# Designing a nanobody against HmoA

The target is the heme-degrading monooxygenase HmoA from Pseudonocardiaceae.

Target sequence: MSTAECEPETTGRVKVLLWCRYPENGEPREIEQLFDRIGDLLRGTPGLLGSELLVSLSMPGCFAVLSEWASRAEFEVWEQGSEHRSLTAGMRPFQDPLRMPKFDVLLVSRESDGAWPDGREVVPP

Starting nanobody, numbered sequentially along the chain: DVQLQASGGGSVQAGGSLRLSCVASQNISDFGRVGWYRQVPGSQRERVALIVLDLTTYAGSVEGRFTISRDNAKNSIYLQMNNLKPEDSAVYYCRAENWNYYWGQGTQVTVSS

Backbone model:
């Protein structure tokens, strides 16, 4: 029986997914402006690789904020900081009140690109 | 379960100023979207000014004359109204939003020519 312990849980990139809905009396540009402002406020945050505002094409009125972090630990340092509380308060009116959990932290376990590998060569008959 | 109390309304001549206040029963920093609306009899409430995070927006008819602000230490939202016009006469309501939304009771503003 193997006794090896070789699974470091917190060493990969993570994605943080927040599902949202357009507020009843809000304007469409309101969420875009909020997303851009939060992006400006987060510039330079250790471990933050980027974020995206995603509009659902299958569920009208729904959108998501997807951020990517170099590690779970760096996301958790930011999450426990004081500036996180004010930024999440800004997002609360746009969060779907019926979703649980309100956001999800997902480890990137594998990834694949769609490109052909370099060096592939067709040999003539 | 959140109470909002609006005050500061009154009568003023055109060109005058008023400052509206709205005090929340809970920590106002928990509300990411706060604002002021107004209503004349027979019409729907119309948006006057909003704060979302640190972004402010105004109805075109009040831009440059009204300033919305919030003071989290006092659990308060304010509307400074300068250069008032008779068409600004209305009942003014504050509104605060987190996952839910809450309205204050109105405060009457009357601007005479």
């Amino acid at each position: 029986m193997s006794t090896a312990e070789c699974e470091p849980e917190t060493t990969g990139r993570v994605k943080v997914l927040l599902w949202c809905r357009y507020p009843e009396n809000g304007e469409p540009r309101e969420i875009e402006q909020l997303f851009d402002r939060i992006g400006d406020l987060l510039r330079g945050t250790p471990g933050l690789l980027g974020s995206e505002l995603l509009v659902s094409l299958s569920m009208p009125g729904c959108f998501a904020v997807l951020s990517e972090w170099a590690s779970r630990a760096e996301f958790e340092v930011w999450e426990q900081g004081s500036e996180h509380r004010s930024l999440t308060a800004g997002m609360r009116p746009f969060q779907d009140p019926l979703r649980m959990p309100k956001f999800d932290v997902l480890l990137v376990s594998r990834e694949s690109d769609g490109a052909w590998p370099d060096g592939r060569e067709v040999v003539p008959p | 379960d959140v109470q909002l109390q609006a005050s500061g309304g009154g009568s003023v001549q055109a060109g005058g100023s008023l400052r509206l206040s709205c005090v929340a029963s809970q920590n106002i920093s928990d509300f990411g979207r706060v604002g002021w609306y107004r209503q004349v009899p027979g019409s729907q409430r119309e948006r006057v000014a909003l704060i979302v995070l640190d972004l402010t927006t105004y109805a075109g008819s009040v831009e440059g004359r009204f300033t919305i602000s919030r003071d989290n230490a006092k659990n308060s939202i304010y509307l400074q109204m300068n250069n008032l016009k008779p068409e600004d006469s209305a009942v003014y309501y504050c509104r605060a939003e987190n996952w839910n939304y809450y309205w204050g009771q109105g405060t009457q503003v009357t601007v005479s020519s």

All structures and effects on binding here are computed predictions, not measurements.

## 1. L55N

Problem: What happens when Leu55 in the binder's CDR2 becomes asparagine?

Solution: L55N is predicted to be deleterious. Leucine rests against the target's Gln33 and Arg37, whereas the mutant cannot be placed reliably. A polar amide probably makes a poorer partner for the carbon stretches of those side chains.

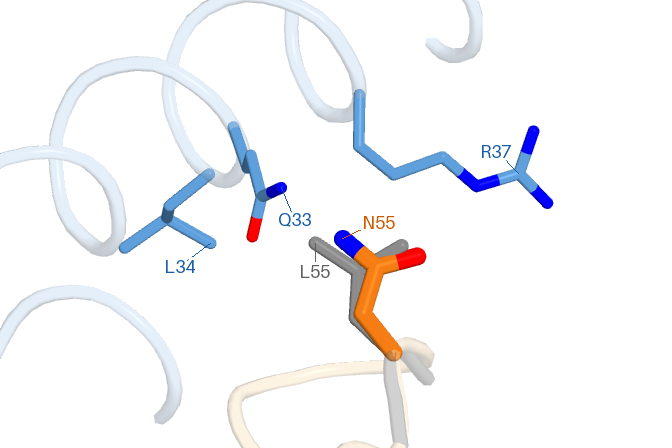
L55N overlaid on the earlier pose, with the old side chain gray, the new one orange, and target Gln33, Leu34 and Arg37 blue. These views use one predicted model apiece and draw its polar contacts as dashes; the text goes by what most predictions agree on, which may be fewer bonds.

## 2. W99E

Problem: How does glutamate fare in place of Trp99 in CDR3?

Solution: The prediction for W99E is deleterious. Tryptophan lies against the target's Arg92 and hydrogen-bonds to its Gln95. The mutant's binding mode is uncertain, suggesting that glutamate does not replace those contacts in this setting.

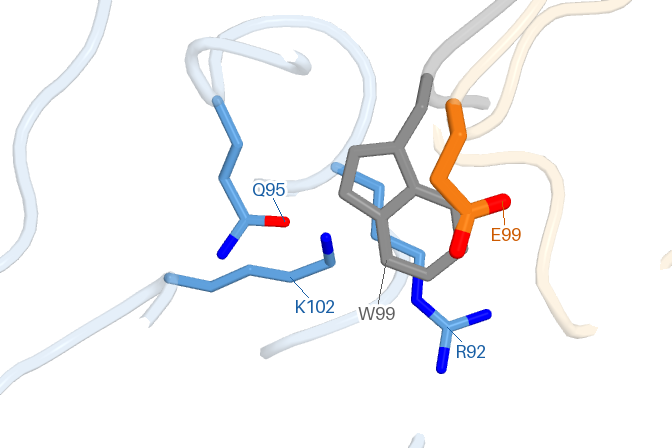
W99E overlaid on the earlier pose, with target Arg92, Gln95 and Lys102.

## 3. G32F

Problem: What does phenylalanine do at Gly32 in CDR1?

Solution: G32F is predicted to be deleterious. Glycine only grazes the target's Ala89, Gly90 and Pro93, and no dependable complex emerges with phenylalanine. There may be too little room beside this helix.

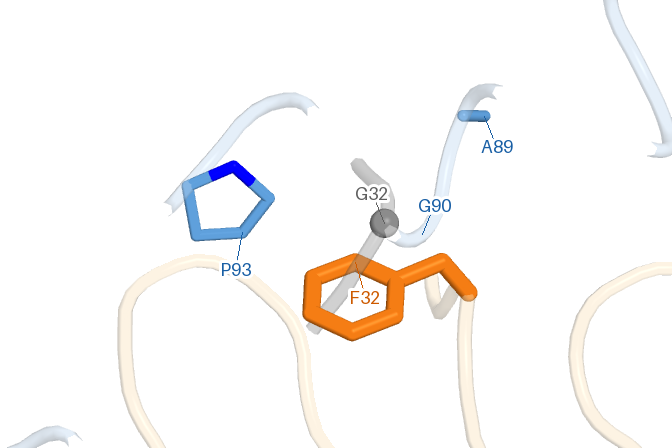
G32F with target Ala89, Gly90 and Pro93.

## 4. E97D

Problem: What comes of shortening CDR3's Glu97 to aspartate?

Solution: E97D is predicted to be beneficial and is carried forward. Both acids touch the target's Pro93. Elsewhere, binder Tyr37 and Arg95 gain hydrogen bonds to the backbone of target Asn25 and Glu24, respectively, and binder Leu53 reaches target Gly90. Some packing against target Glu30 and the hydrogen bond to target Gln95 disappear. The shorter acid may let the surrounding residues settle more favorably.

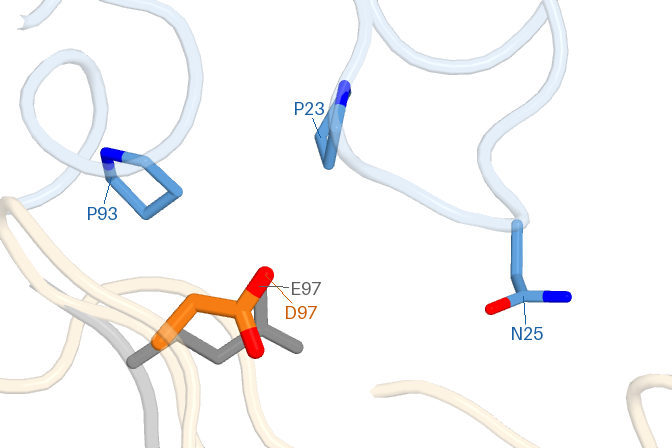
E97D with target Pro23, Asn25 and Pro93.

## 5. L53W

Problem: How does tryptophan compare with Leu53 in CDR2?

Solution: L53W is predicted to be strongly deleterious relative to the best design so far. Leucine nestles among the target's Leu34, Leu87 and Gly90, while the mutant has no reliable placement. The indole is probably too large for this space between helices.

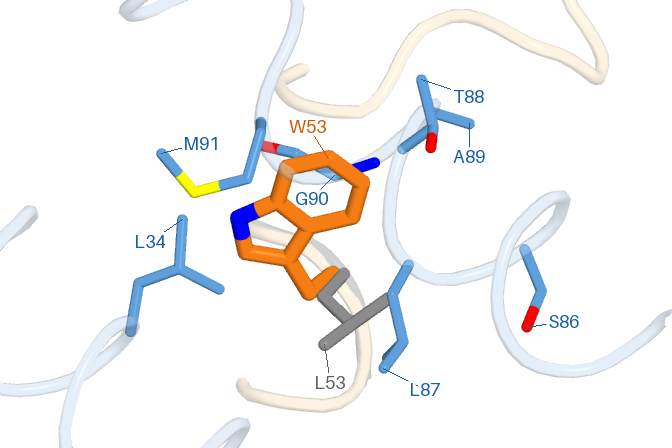
L53W overlaid on the earlier pose, with target residues including Leu34, Leu87 and Gly90.

## 6. R95Y

Problem: What if CDR3's Arg95 becomes tyrosine?

Solution: A strongly deleterious effect is predicted for R95Y. Arginine hydrogen-bonds to the target's Asn25 and Glu24 backbone, and with tyrosine the complex becomes uncertain. A rigid ring likely cannot reproduce arginine's reach and arrangement of donors.

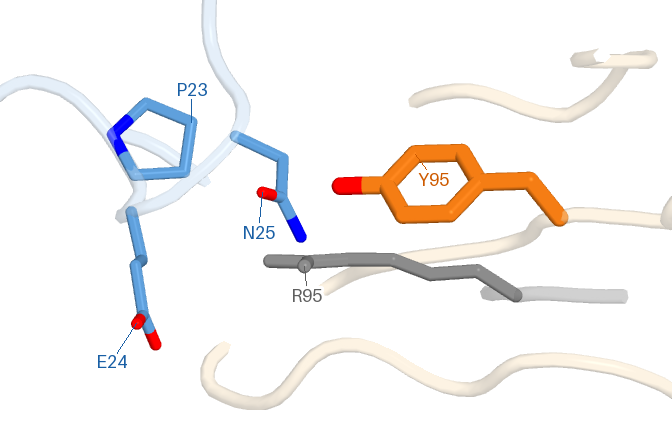
R95Y with target Pro23, Glu24 and Asn25.

## 7. V52K

Problem: What is the effect of lysine at Val52 in CDR2?

Solution: V52K is predicted to be strongly deleterious. Valine meets the target's Leu34 and Phe94, and the mutant finds no convincing fit. Burying a charge against this hydrophobic patch is probably costly.

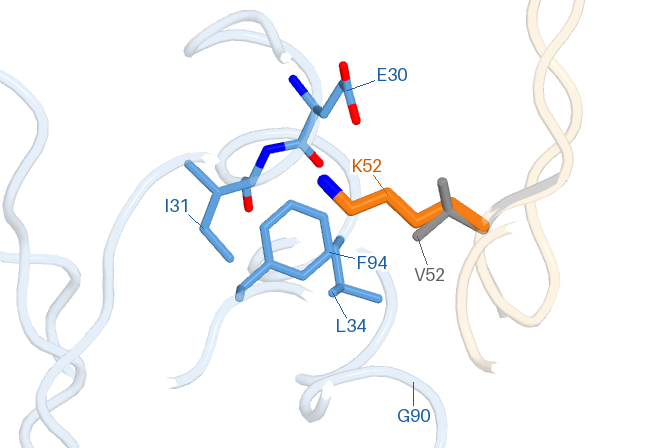
V52K overlaid on the earlier pose, with target residues including Glu30, Leu34 and Phe94.

## 8. L53T

Problem: How does the binder respond to threonine at Leu53?

Solution: The prediction for L53T is strongly deleterious. Leucine's fit against target Leu34, Leu87 and Gly90 gives way to an uncertain arrangement. Together with L53W, this suggests that the site favors a medium-sized hydrophobic side chain.

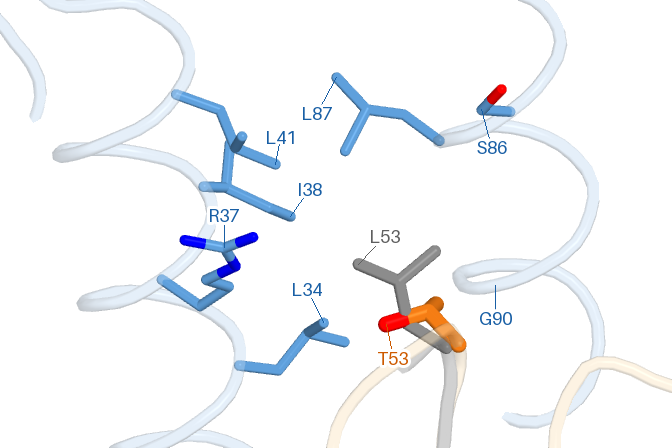
L53T with target residues including Leu34, Leu87 and Gly90.

## 9. T57F

Problem: What happens when CDR2's Thr57 becomes phenylalanine?

Solution: T57F is predicted to be beneficial and joins E97D. Threonine scarcely reaches the target's Gln33, whereas phenylalanine lies against its Arg29, Glu30 and Gln33. Binder Arg47 gains a salt bridge to target Glu30 but also nears the like-charged Arg29. The added contact apparently outweighs this and the loss of binder Tyr37's hydrogen bond and Leu53's contact with target Leu87.

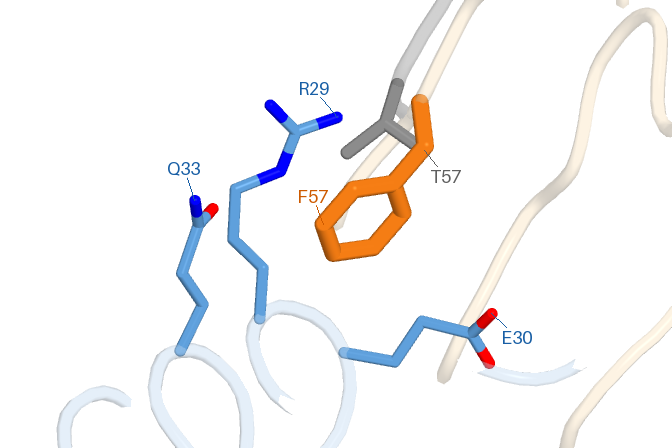
T57F with target Arg29, Glu30 and Gln33.

## 10. R33M

Problem: What does methionine do in place of Arg33 in CDR1?

Solution: R33M is predicted to be beneficial, and the substitution is kept. Arginine touches the target's Pro23 and Pro93 and forms a salt bridge with its Glu30; methionine retains only Pro93. The binder shifts, and its framework Arg47 gains contact with target Pro23 and hydrogen bonds to Asn25, while losing a salt bridge to target Glu27. The benefit may come from this repositioning.

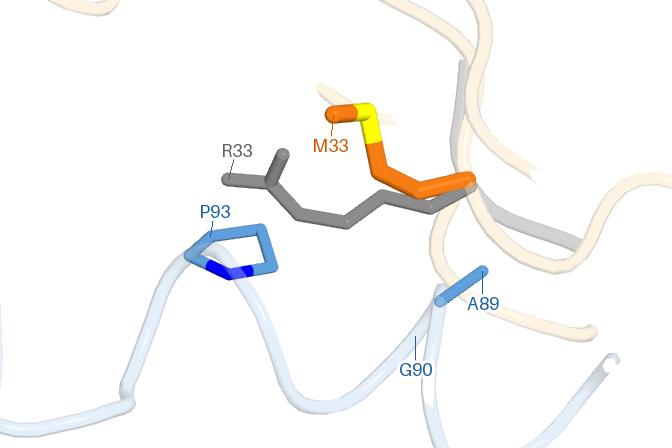
R33M with the old binder overlaid on the new pose, beside target Ala89, Gly90 and Pro93.

## 11. F57Y

Problem: What follows from adding a hydroxyl to the binder's Phe57?

Solution: A deleterious effect is predicted for F57Y. Both rings contact the target's Glu30 and Phe94 in the shifted pose, and tyrosine adds a hydrogen bond to that glutamate's backbone. However, binder Gly60 loses its backbone hydrogen bond with target Asn25, and binder Arg47 leaves target Pro23. Loosening the hold on this loop may cost more than the hydroxyl gains.

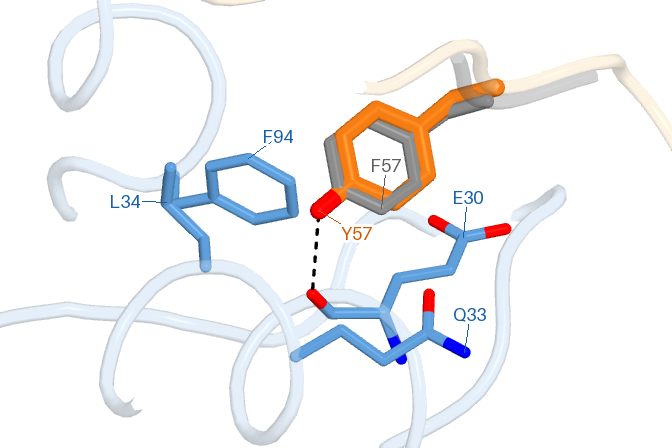
F57Y with target Glu30, Gln33, Leu34 and Phe94.

## 12. W99D

Problem: How does aspartate fare at the binder's Trp99?

Solution: W99D is predicted to be beneficial and enters the best design so far. Tryptophan now leans on the target's Arg85 and makes a backbone hydrogen bond to its Arg92. Aspartate loses that bond but keeps the Arg85 contact and adds a salt bridge there, the likely source of the gain. W99E was tested before the binder shifted, so the contrast could reflect either context or side-chain length.

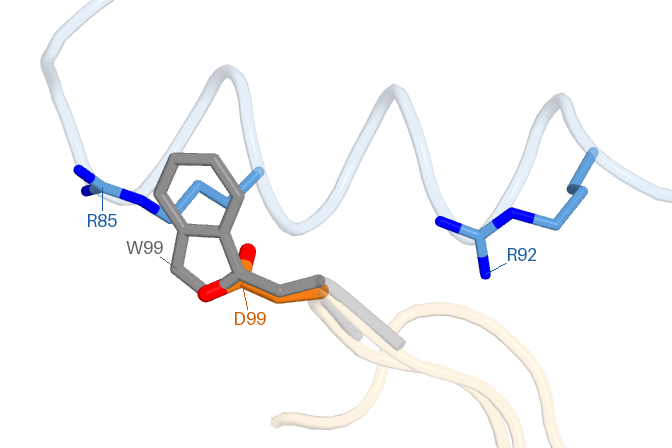
W99D with target Arg85 and Arg92.

## 13. D30Q

Problem: What if Asp30 in CDR1 becomes glutamine?

Solution: D30Q is predicted to be neutral and is not kept. Although the binder's aspartate starts out paired with target Arg92, by now it only brushes target Ser86, as does glutamine.

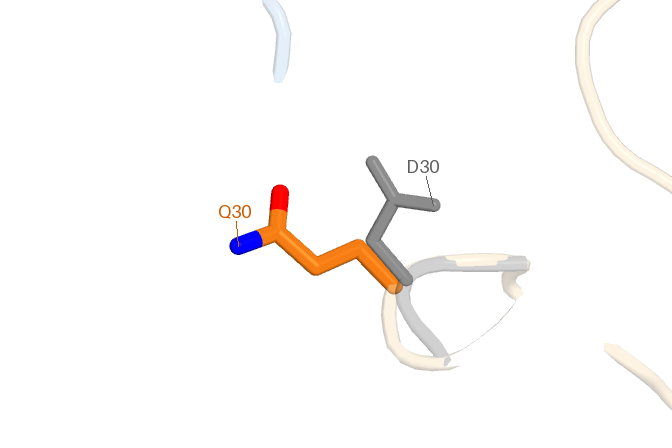
D30Q, with no target residue close enough to draw.

## 14. D30H

Problem: How does histidine compare with the same Asp30?

Solution: The prediction for D30H is neutral, so aspartate stays. A glancing contact with target Ser86 becomes a backbone hydrogen bond, without evident benefit. Side-chain identity seems to matter little here.

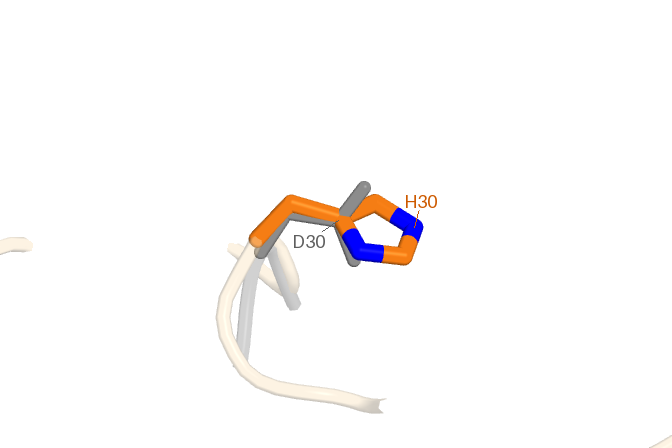
D30H, with no target residue close enough to draw.

## 15. G32K

Problem: What does lysine do at the binder's Gly32?

Solution: G32K is predicted to be deleterious. Glycine skims the target's Ser86, Ala89 and Gly90; lysine presses against Ser86, and binder Asp99 gains a backbone hydrogen bond to target Arg92. These contacts do not explain the decline, though G32F also points to a preference for glycine.

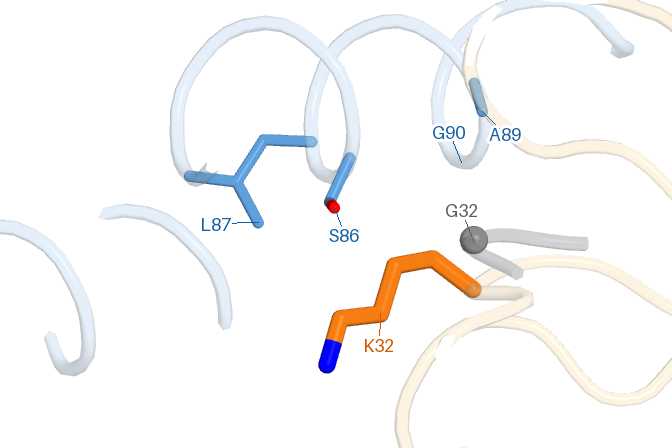
G32K with target Ser86, Leu87, Ala89 and Gly90.

## 16. N100E

Problem: What is the effect of glutamate at Asn100 in CDR3?

Solution: N100E is predicted to be neutral and is left out. Either residue has only marginal contact with the target's Arg92, and the new charge forms no salt bridge.

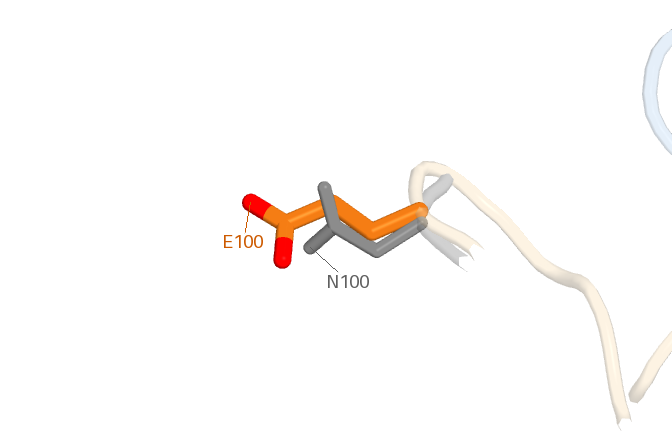
N100E, with no target residue close enough to draw.

## 17. F57T

Problem: What happens when the binder's Phe57 returns to threonine?

Solution: A strongly deleterious effect is predicted for F57T. The ring covers the target's Glu30 and Phe94, while threonine makes no lasting contact. Binder Asp54 also stops resting against target Arg37. New contacts from binder Leu53 to target Leu41 and Ser86 apparently cannot compensate.

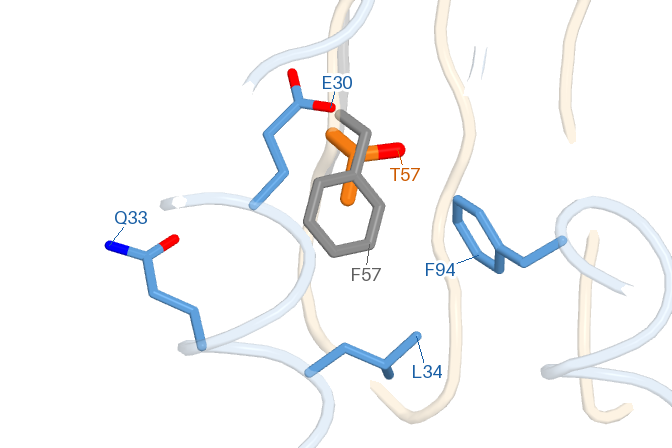
F57T with target Glu30, Gln33, Leu34 and Phe94.

## What HmoA wants from a binder

The best design overall is R33M+T57F+E97D+W99D, with a confidently modelled interface and a large predicted improvement over the start.

Final sequence: DVQLQASGGGSVQAGGSLRLSCVASQNISDFGMVGWYRQVPGSQRERVALIVLDLTFYAGSVEGRFTISRDNAKNSIYLQMNNLKPEDSAVYYCRADNDNYYWGQGTQVTVSS

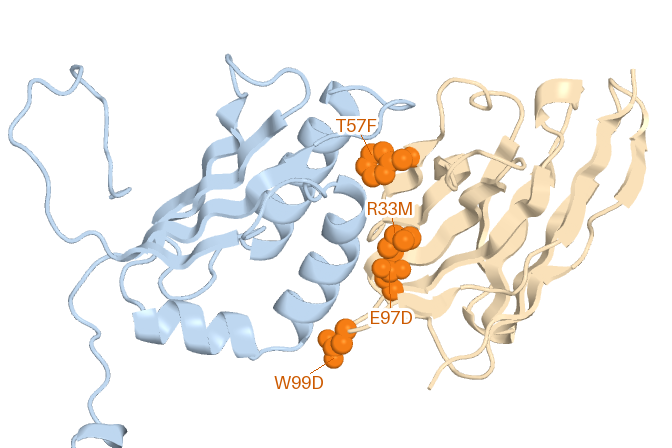
The final complex, with the target pale blue, the binder pale orange and the substituted side chains as orange spheres.

The predictions favor a hydrophobic CDR2 against the target's helices. Binder Val52 meets target Leu34 and Gly90, Leu53 meets target Leu87, Leu55 lies along target Gln33, Leu34 and Arg37, and Phe57 covers target Glu30 and Phe94. In CDR1, methionine is preferred to arginine at position 33, beside target Pro93.

Around this core, the favored design pairs acids with arginines: binder Asp54, Asp97 and Asp99 with target Arg37, Arg92 and Arg85, respectively. Framework Arg47 and Gly60 hold the target's Asn25 loop, although these two positions and Asp54 were never varied.

On the binder, the predictions argue against lysine at 52, much larger or smaller polar residues at 53, asparagine at 55, tyrosine or threonine at 57, bulk at Gly32 and, at least in the earlier pose, tyrosine at 95. The substitutions tried at the peripheral positions 30 and 100 make little predicted difference.